Our target is a phosphate ABC transporter substrate-binding protein from Burkholderiales: MKLFSKTLVGLAIFAGTQLAYAEHVIVVSAKSAVATLSKDQIADIYLGNSKEFPGGGQALPLLISSGAVRTEFFEKVLGKNEAQAKAIWSRLVFSGKGSAPREVGDSAEILKLIAANPNCIGIMEKSAVNASVKVVYTAH

We start from this 71-residue minibinder: SLSDEEKKEILKEALMILYKKYKTLYDILLKYIRKNEKKIGKENAKKYMDIVEAILFDALMKEKKELEEAV

Here is the predicted structure of the unmutated complex.
Amino acid sequence: MKLFSKTLVGLAIFAGTQLAYAEHVIVVSAKSAVATLSKDQIADIYLGNSKEFPGGGQALPLLISSGAVRTEFFEKVLGKNEAQAKAIWSRLVFSGKGSAPREVGDSAEILKLIAANPNCIGIMEKSAVNASVKVVYTAH
Amino acid sequence: SLSDEEKKEILKEALMILYKKYKTLYDILLKYIRKNEKKIGKENAKKYMDIVEAILFDALMKEKKELEEAV
Repeated sequence: MKLFSKTLVGLAIFAGTQLAYAEHVIVVSAKSAVATLSKDQIADIYLGNSKEFPGGGQALPLLISSGAVRTEFFEKVLGKNEAQAKAIWSRLVFSGKGSAPREVGDSAEILKLIAANPNCIGIMEKSAVNASVKVVYTAH
Repeated sequence: SLSDEEKKEILKEALMILYKKYKTLYDILLKYIRKNEKKIGKENAKKYMDIVEAILFDALMKEKKELEEAV
């Protein structure tokens, strides 16, 4: 009975902490006129179907270079695996019709780039959000 | 001791050479796959083009990063 109780408490704590790590957000500059974006609008920007935000203004997509945020972005927001997205970006680059998203190392770099250029759009964990950015989409 | 502007121009020129290299490979390989489409089938041709595109994209991005770090 004592071992059972400790195991159940441990599982409950672990389960609770796993749920807390699930939220990723799409952010733009706090100064941007963009209020919200749909998943499809974000995918259009990142896959090169649109060079602009809805309502106008150039969109400059930033993509984190590694980690769980990257993996979930491909699957949950783009609806493509990494090889599929890379093939699309290859076609844009080599046809001269567009460019791939700029790769960035972490959320601190995303915040720095958005502060320097309000046309940037990026993905990060919700916990990394600060006053320089605003959330336009929450991935669940 | 190069200025920031001189580093920028060297990097721009080097990146243009790099893109030309990978564009040449891209065009040759995709042309070869398309030329052989009847032999290998439409589904395989698409599959092989997607693979080549992803491989060339990864190689380009890796070399671009290395070049940016060198300059």

The site is a mostly helical stretch of the target, from Ala83 to Ala100. From the binder's first helix, Tyr22 and Tyr26 rest against target Phe94, and Lys23 hydrogen-bonds to its backbone. From the second, Leu60 also meets Phe94, while Phe57 lies across target Lys86, Trp89, Ser90 and Ala100. Binder Asp50 and Glu53 form salt bridges with target Arg91, and Asp58 forms one with Lys86. Every structure here, and every gain, loss or tie, is computed rather than measured.

We compare each design with the best so far, called the reference, beginning with the starting sequence. The Tyr19His/Asp50Glu/Glu53Tyr design is predicted to engage the target less strongly than the reference does. Binder Tyr19 only grazes target Phe94 beforehand, but both acids pair with Arg91. Trading the charge at position 53 for a bulky ring may be the cost, though we have no reliable pose to check.

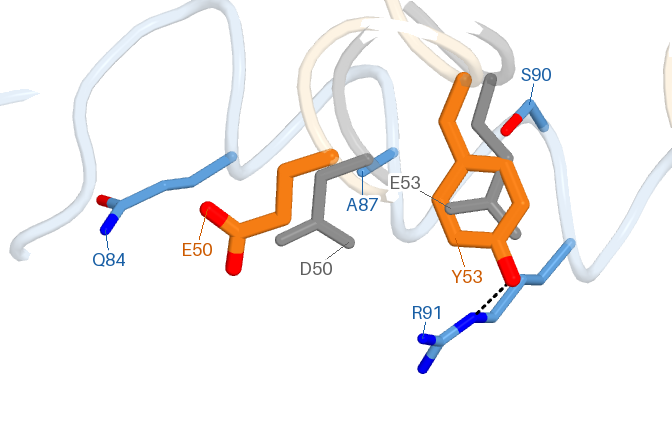
Glu53Tyr and Asp50Glu, with old side chains in gray, new ones in orange, and target Gln84, Ala87, Ser90 and Arg91 in blue. Here and below, any dashes link polar atoms that lie close in one sampled model; some don't hold up in repeat predictions, and the text doesn't count them.

The model says Lys23Met greatly weakens the interface. Methionine is about as long as lysine but lacks the charged amino group that donates a hydrogen bond to the backbone of target Phe94. Losing that group is a plausible cause, although the binder can no longer be placed with confidence.

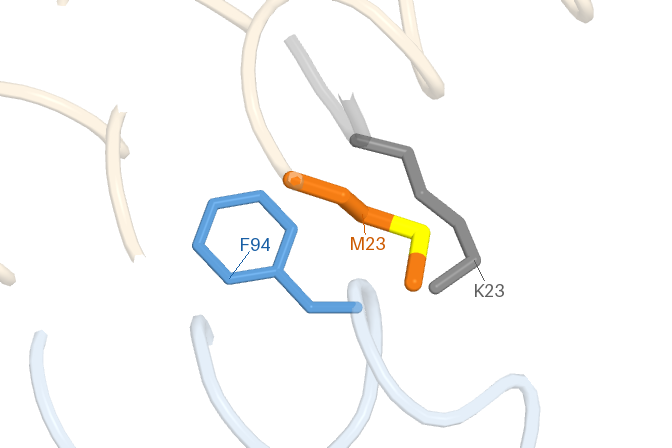
Lys23Met is shown beside target Phe94.

Following Tyr26Ile/Ala54Leu, the binder is expected to hold about as tightly as the reference, which we keep. Ile26 still meets target Phe94, and Leu54 leans on Lys86, which alanine only brushed. Elsewhere, binder Phe57, Met61 and Glu68 pick up target Phe94, Ala100 and Arg102, respectively. Meanwhile Tyr22 leaves Phe94, Glu53 leaves Ala87, and Lys23 loses its hydrogen bond. The gains may simply offset the losses.

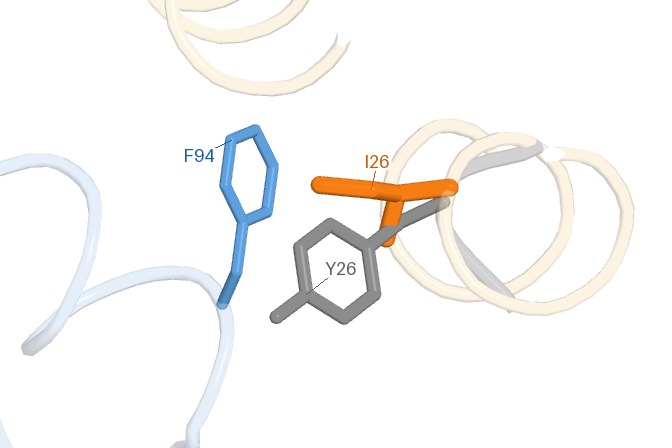
Tyr26Ile is shown beside target Phe94, with the old binder laid onto the new pose.

Set Asp4Glu/Tyr19His/Tyr32Ser against the reference, and predicted binding is roughly a tie. Binder positions 4 and 32, on the first helix, make no lasting target contact before or after. His19 replaces a glancing touch on target Phe94 with a hydrogen bond to the backbone of Val93. So a new hydrogen bond need not bring a gain, and these edits are left behind.

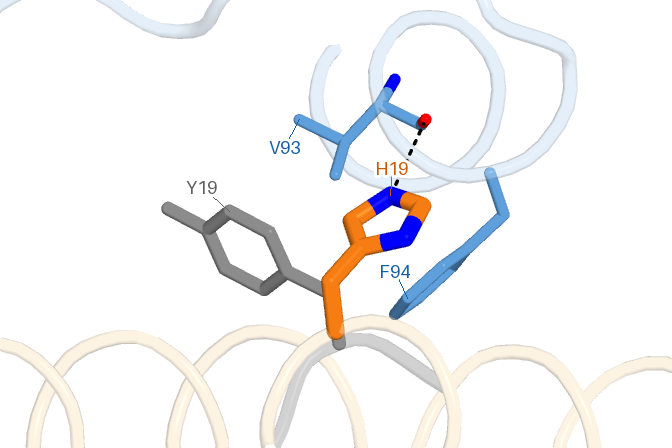
Tyr19His appears with target Val93 and Phe94.

Taken as a set, Tyr26Met/Ala54Phe/Asp58Lys appears in the model to disfavor binding strongly, and no trustworthy pose emerges. The edits remove a ring from target Phe94, add bulk where a small alanine skims the target helix, and reverse the charge facing Lys86. Repulsion between the two lysines is a reasonable suspect, but any of the three could contribute.

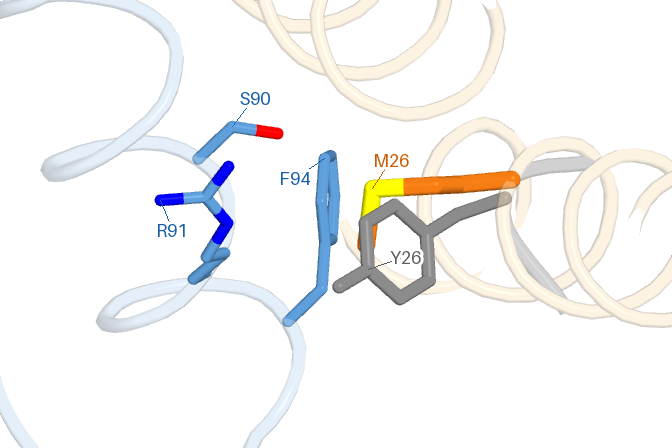
Tyr26Met appears with target Ser90, Arg91 and Phe94, with the variant laid onto the earlier design's pose.

The Glu53Asp/Asp58Trp/Leu60Met design is predicted to engage the target far less strongly than the reference does. Its placement is uncertain, so we reason from the old contacts. The shorter Asp53 may struggle to reach target Arg91, tryptophan cannot form the salt bridge to Lys86, and methionine offers Phe94 a more flexible partner. We cannot separate these effects.

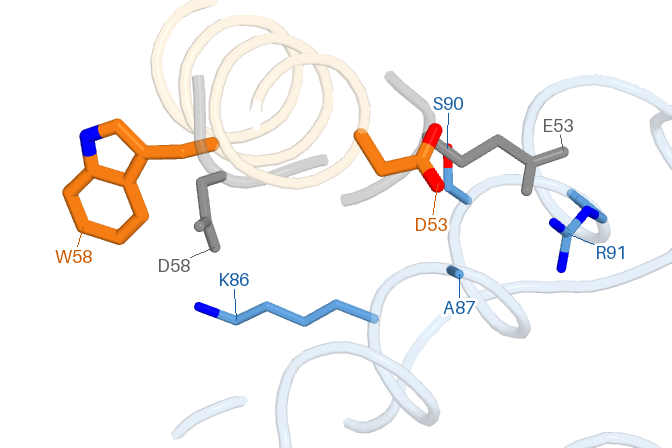
Glu53Asp and Asp58Trp are drawn with target Lys86, Ala87, Ser90 and Arg91.

The model says Leu60Tyr greatly strengthens the interface. Leucine at this second-helix position touches only target Phe94, whereas tyrosine lies against both Val93 and Phe94. The larger ring probably covers more of this hydrophobic patch. Because the edit comes alone, we can give it the credit, and this design becomes the reference.

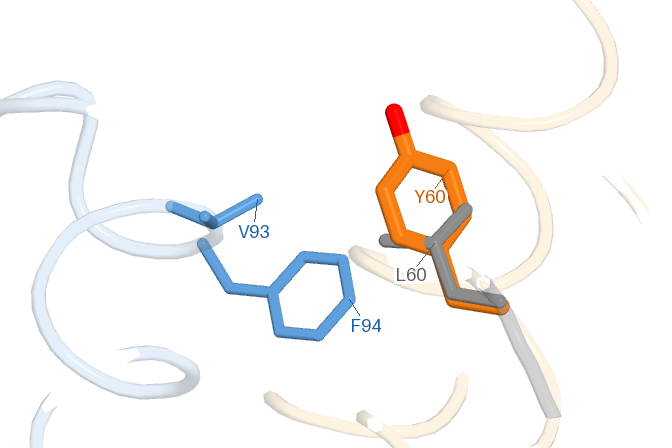
Leu60Tyr is shown with target Val93 and Phe94.

Following Lys23Glu/Tyr26Phe/Glu53Lys, the binder is expected to hold far less tightly. Glu23 cannot donate the hydrogen bond to target Phe94 and scarcely reaches it, while Phe26 adds contact with Ser90. Lys53 puts a positive charge beside target Arg91 in place of a salt bridge. Binder Asp50 also loses its bridge, and binder Arg34 comes close to the same arginine. Repulsion and lost polar contacts probably outweigh the added packing.

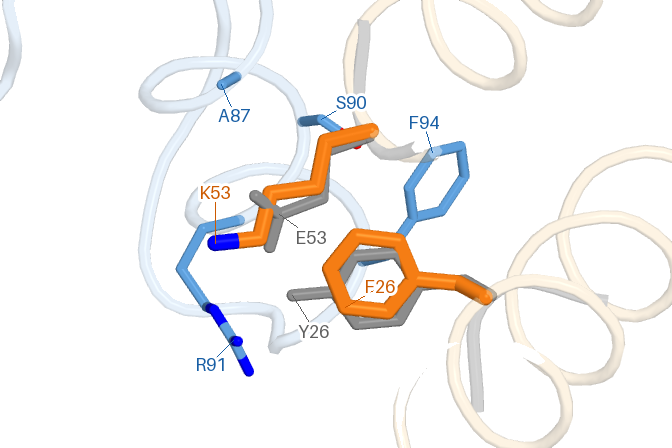
Glu53Lys and Tyr26Phe appear with target Ala87, Ser90, Arg91 and Phe94.

Set Lys8Glu/Tyr26Phe against the reference, and the advantage in predicted binding goes to the new design. Binder position 8 has no steady target contact in either form. At 26, the ring sheds its hydroxyl, keeps target Arg91 and Phe94, and adds Ser90. That closer fit is the likelier explanation, though the charge reversal could also matter. Both edits carry forward.

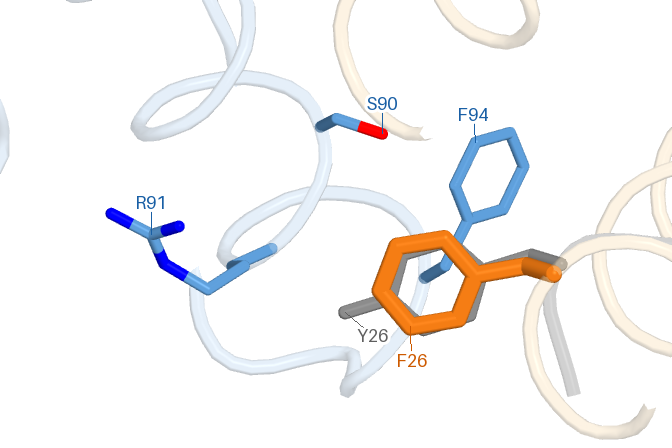
Tyr26Phe is drawn with target Ser90, Arg91 and Phe94.

Taken together, Leu25Lys/Asp50Glu/Asp58Ser appears to favor binding in the model. Binder position 25 stays out of the interface. Glu50 gives up the salt bridge to target Arg91 and lies along Gln84 as well as Ala87, while Ser58 replaces the bridge to Lys86 with a hydrogen bond. Exposed salt bridges compete with water, which may be why these two can be spared. We cannot tell which edit helps, and all three enter the reference.

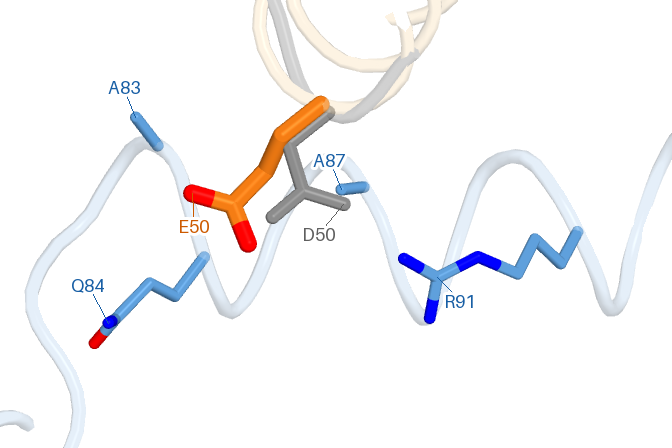
Asp50Glu is shown with target Ala83, Gln84, Ala87 and Arg91.

The Lys23Ala/Phe57Leu/Tyr60Lys design is predicted to engage the target far less strongly than this reference does, and it finds no dependable pose. Alanine cannot supply lysine's hydrogen bond to target Phe94, and leucine shrinks the side chain facing Trp89. Lys60 brings a charge where a ring covered target Val93 and Phe94, which seems a poor match for that greasy surface.

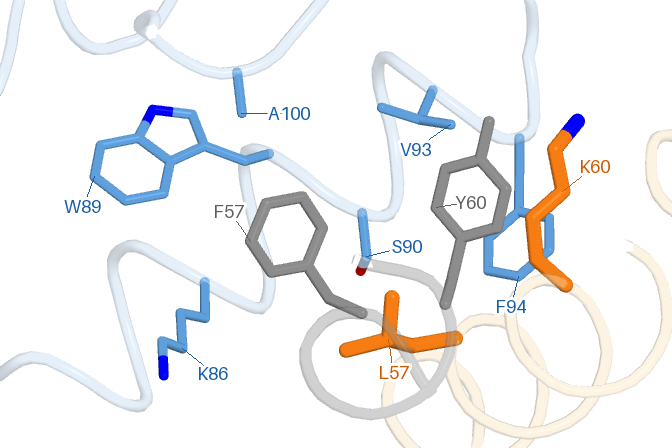
Phe57Leu and Tyr60Lys appear with target Lys86, Trp89, Ser90, Val93, Phe94 and Ala100.

The model says Tyr19Arg/Phe26Tyr/Ala54Glu greatly weakens the interface. In the reference, binder Tyr19 now rests on target Val93 and Phe94 and hydrogen-bonds to the Val93 backbone. Arginine keeps only the bond. Tyr26 retains Phe94 but loses Ser90 and Arg91. Glu54 adds target Lys86 to its Ala83 contact, and Glu53 settles against Ser90, but these gains apparently cannot repay the packing lost from the first helix.

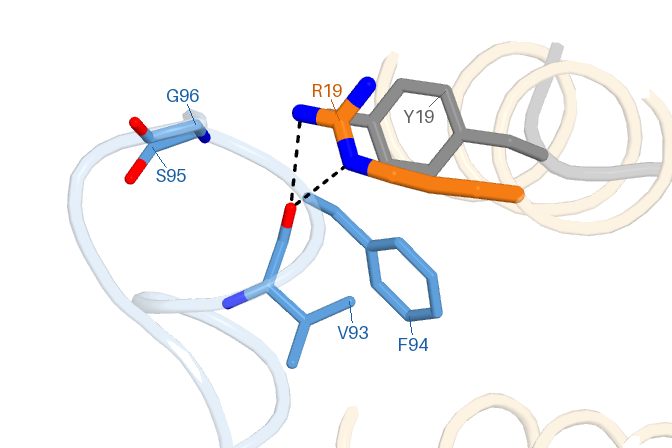
Tyr19Arg is drawn with target Val93, Phe94, Ser95 and Gly96.

Following Phe57Thr, the binder is expected to hold far less tightly. Threonine still touches target Lys86 and makes hydrogen bonds to its backbone and to Ser90, but it no longer reaches Trp89 or Ala100. Binder Met61 picks up target Ala100 and Glu103, and Glu53 packs against Ser90. The likely lesson is that this spot needs nonpolar bulk, which the added hydrogen bonds do not replace.

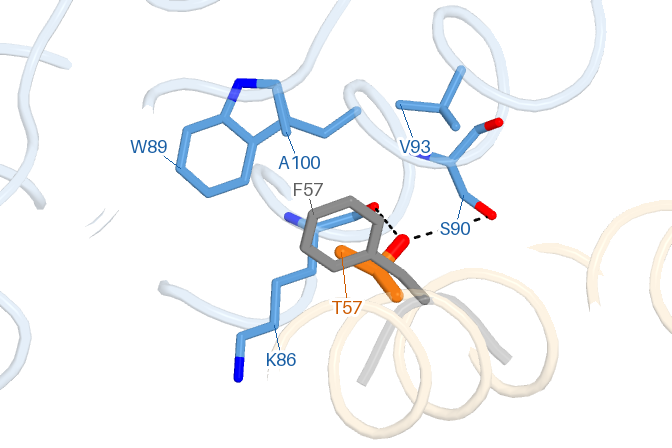
Phe57Thr is shown with target Lys86, Trp89, Ser90, Val93 and Ala100.

Set Tyr19Trp/Ala54Tyr/Tyr60Phe against the reference, and the advantage in predicted binding goes to the reference by a wide margin. The binder sits differently on the target. Trp19 keeps Val93 and Phe94 but loses the hydrogen bond, Tyr54 leaves Ala83 and only brushes Arg91, and Phe60 has no lasting contact. Extra bulk may displace the binder, so we cannot simply blame the missing hydroxyl at 60.

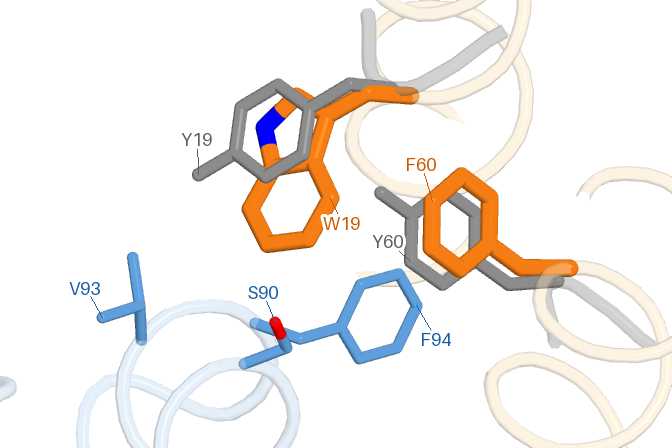
Tyr19Trp and Tyr60Phe appear with target Ser90, Val93 and Phe94, with the old binder laid onto the new pose.

Taken as a group, Lys23Ile/Ala54Gln/Phe57Gln appears to disfavor computed binding strongly. With no convincing pose, we can only infer why. Isoleucine removes the hydrogen-bond donor facing target Phe94, Gln54 needs more room beside Ala83, and Gln57 offers a polar amide where a ring met Trp89 and Ala100. The edits at 23 and 57 echo the losses from single edits there.

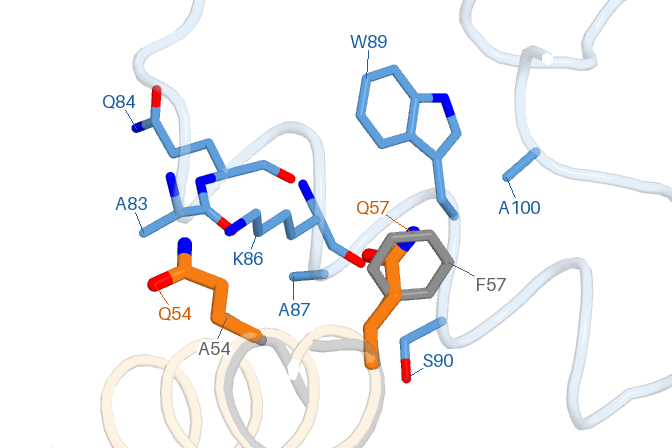
Phe57Gln and Ala54Gln appear with target residues including Ala83, Lys86, Trp89 and Ala100, with the variant laid onto the earlier design's pose.

The Phe57Leu design is predicted to engage the target about as strongly as the reference does. Leucine keeps target Lys86, Trp89 and Ser90 and trades Ala100 for Val93, so a sizeable hydrophobic side chain seems sufficient without a ring. This also suggests that Lys23Ala, Tyr60Lys or both drove the loss when they accompanied this edit. The reference keeps Phe57.

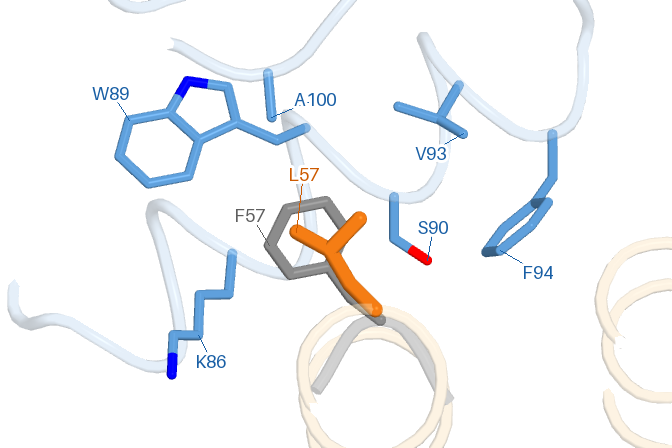
Phe57Leu is drawn with target Lys86, Trp89, Ser90, Val93, Phe94 and Ala100.

The best design overall carries Lys8Glu/Leu25Lys/Tyr26Phe/Asp50Glu/Asp58Ser/Leu60Tyr. It is predicted to bind far better than the start, and its interface is modelled with confidence.

Here is its sequence: SLSDEEKEEILKEALMILYKKYKTKFDILLKYIRKNEKKIGKENAKKYMEIVEAILFSAYMKEKKELEEAV

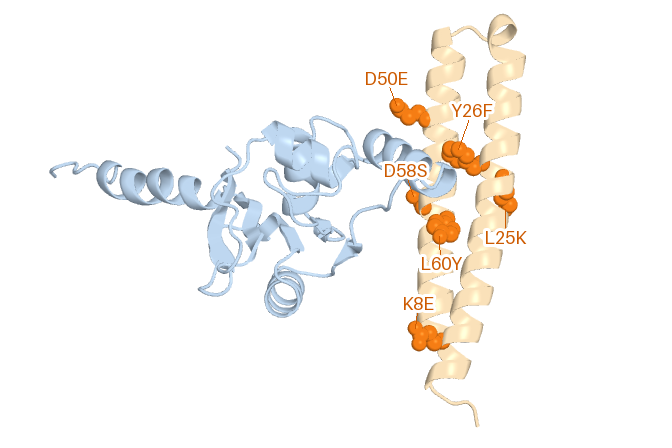
The whole final complex, with the target in pale blue, the binder in pale orange, and side chains that differ from the start as orange spheres.

So what does this target want from a binder? The predictions favor aromatic side chains around target Val93 and Phe94, supplied by binder Tyr19, Tyr22, Phe26 and Tyr60, with the clearest evidence for tyrosine at 60. They favor lysine at 23 for the Phe94 backbone, glutamate at 53 for target Arg91, and phenylalanine or leucine at 57 against target Trp89. The salt bridges from binder positions 50 and 58 appear dispensable, with glutamate and serine serving there.

The predictions argue against a small polar residue at 57 and against removing the amino group at 23. Less certainly, because those edits come in groups, they discourage positive charges facing target Arg91 or Lys86, a charge in place of the ring at binder position 19 or 60, and a large aromatic side chain at 54.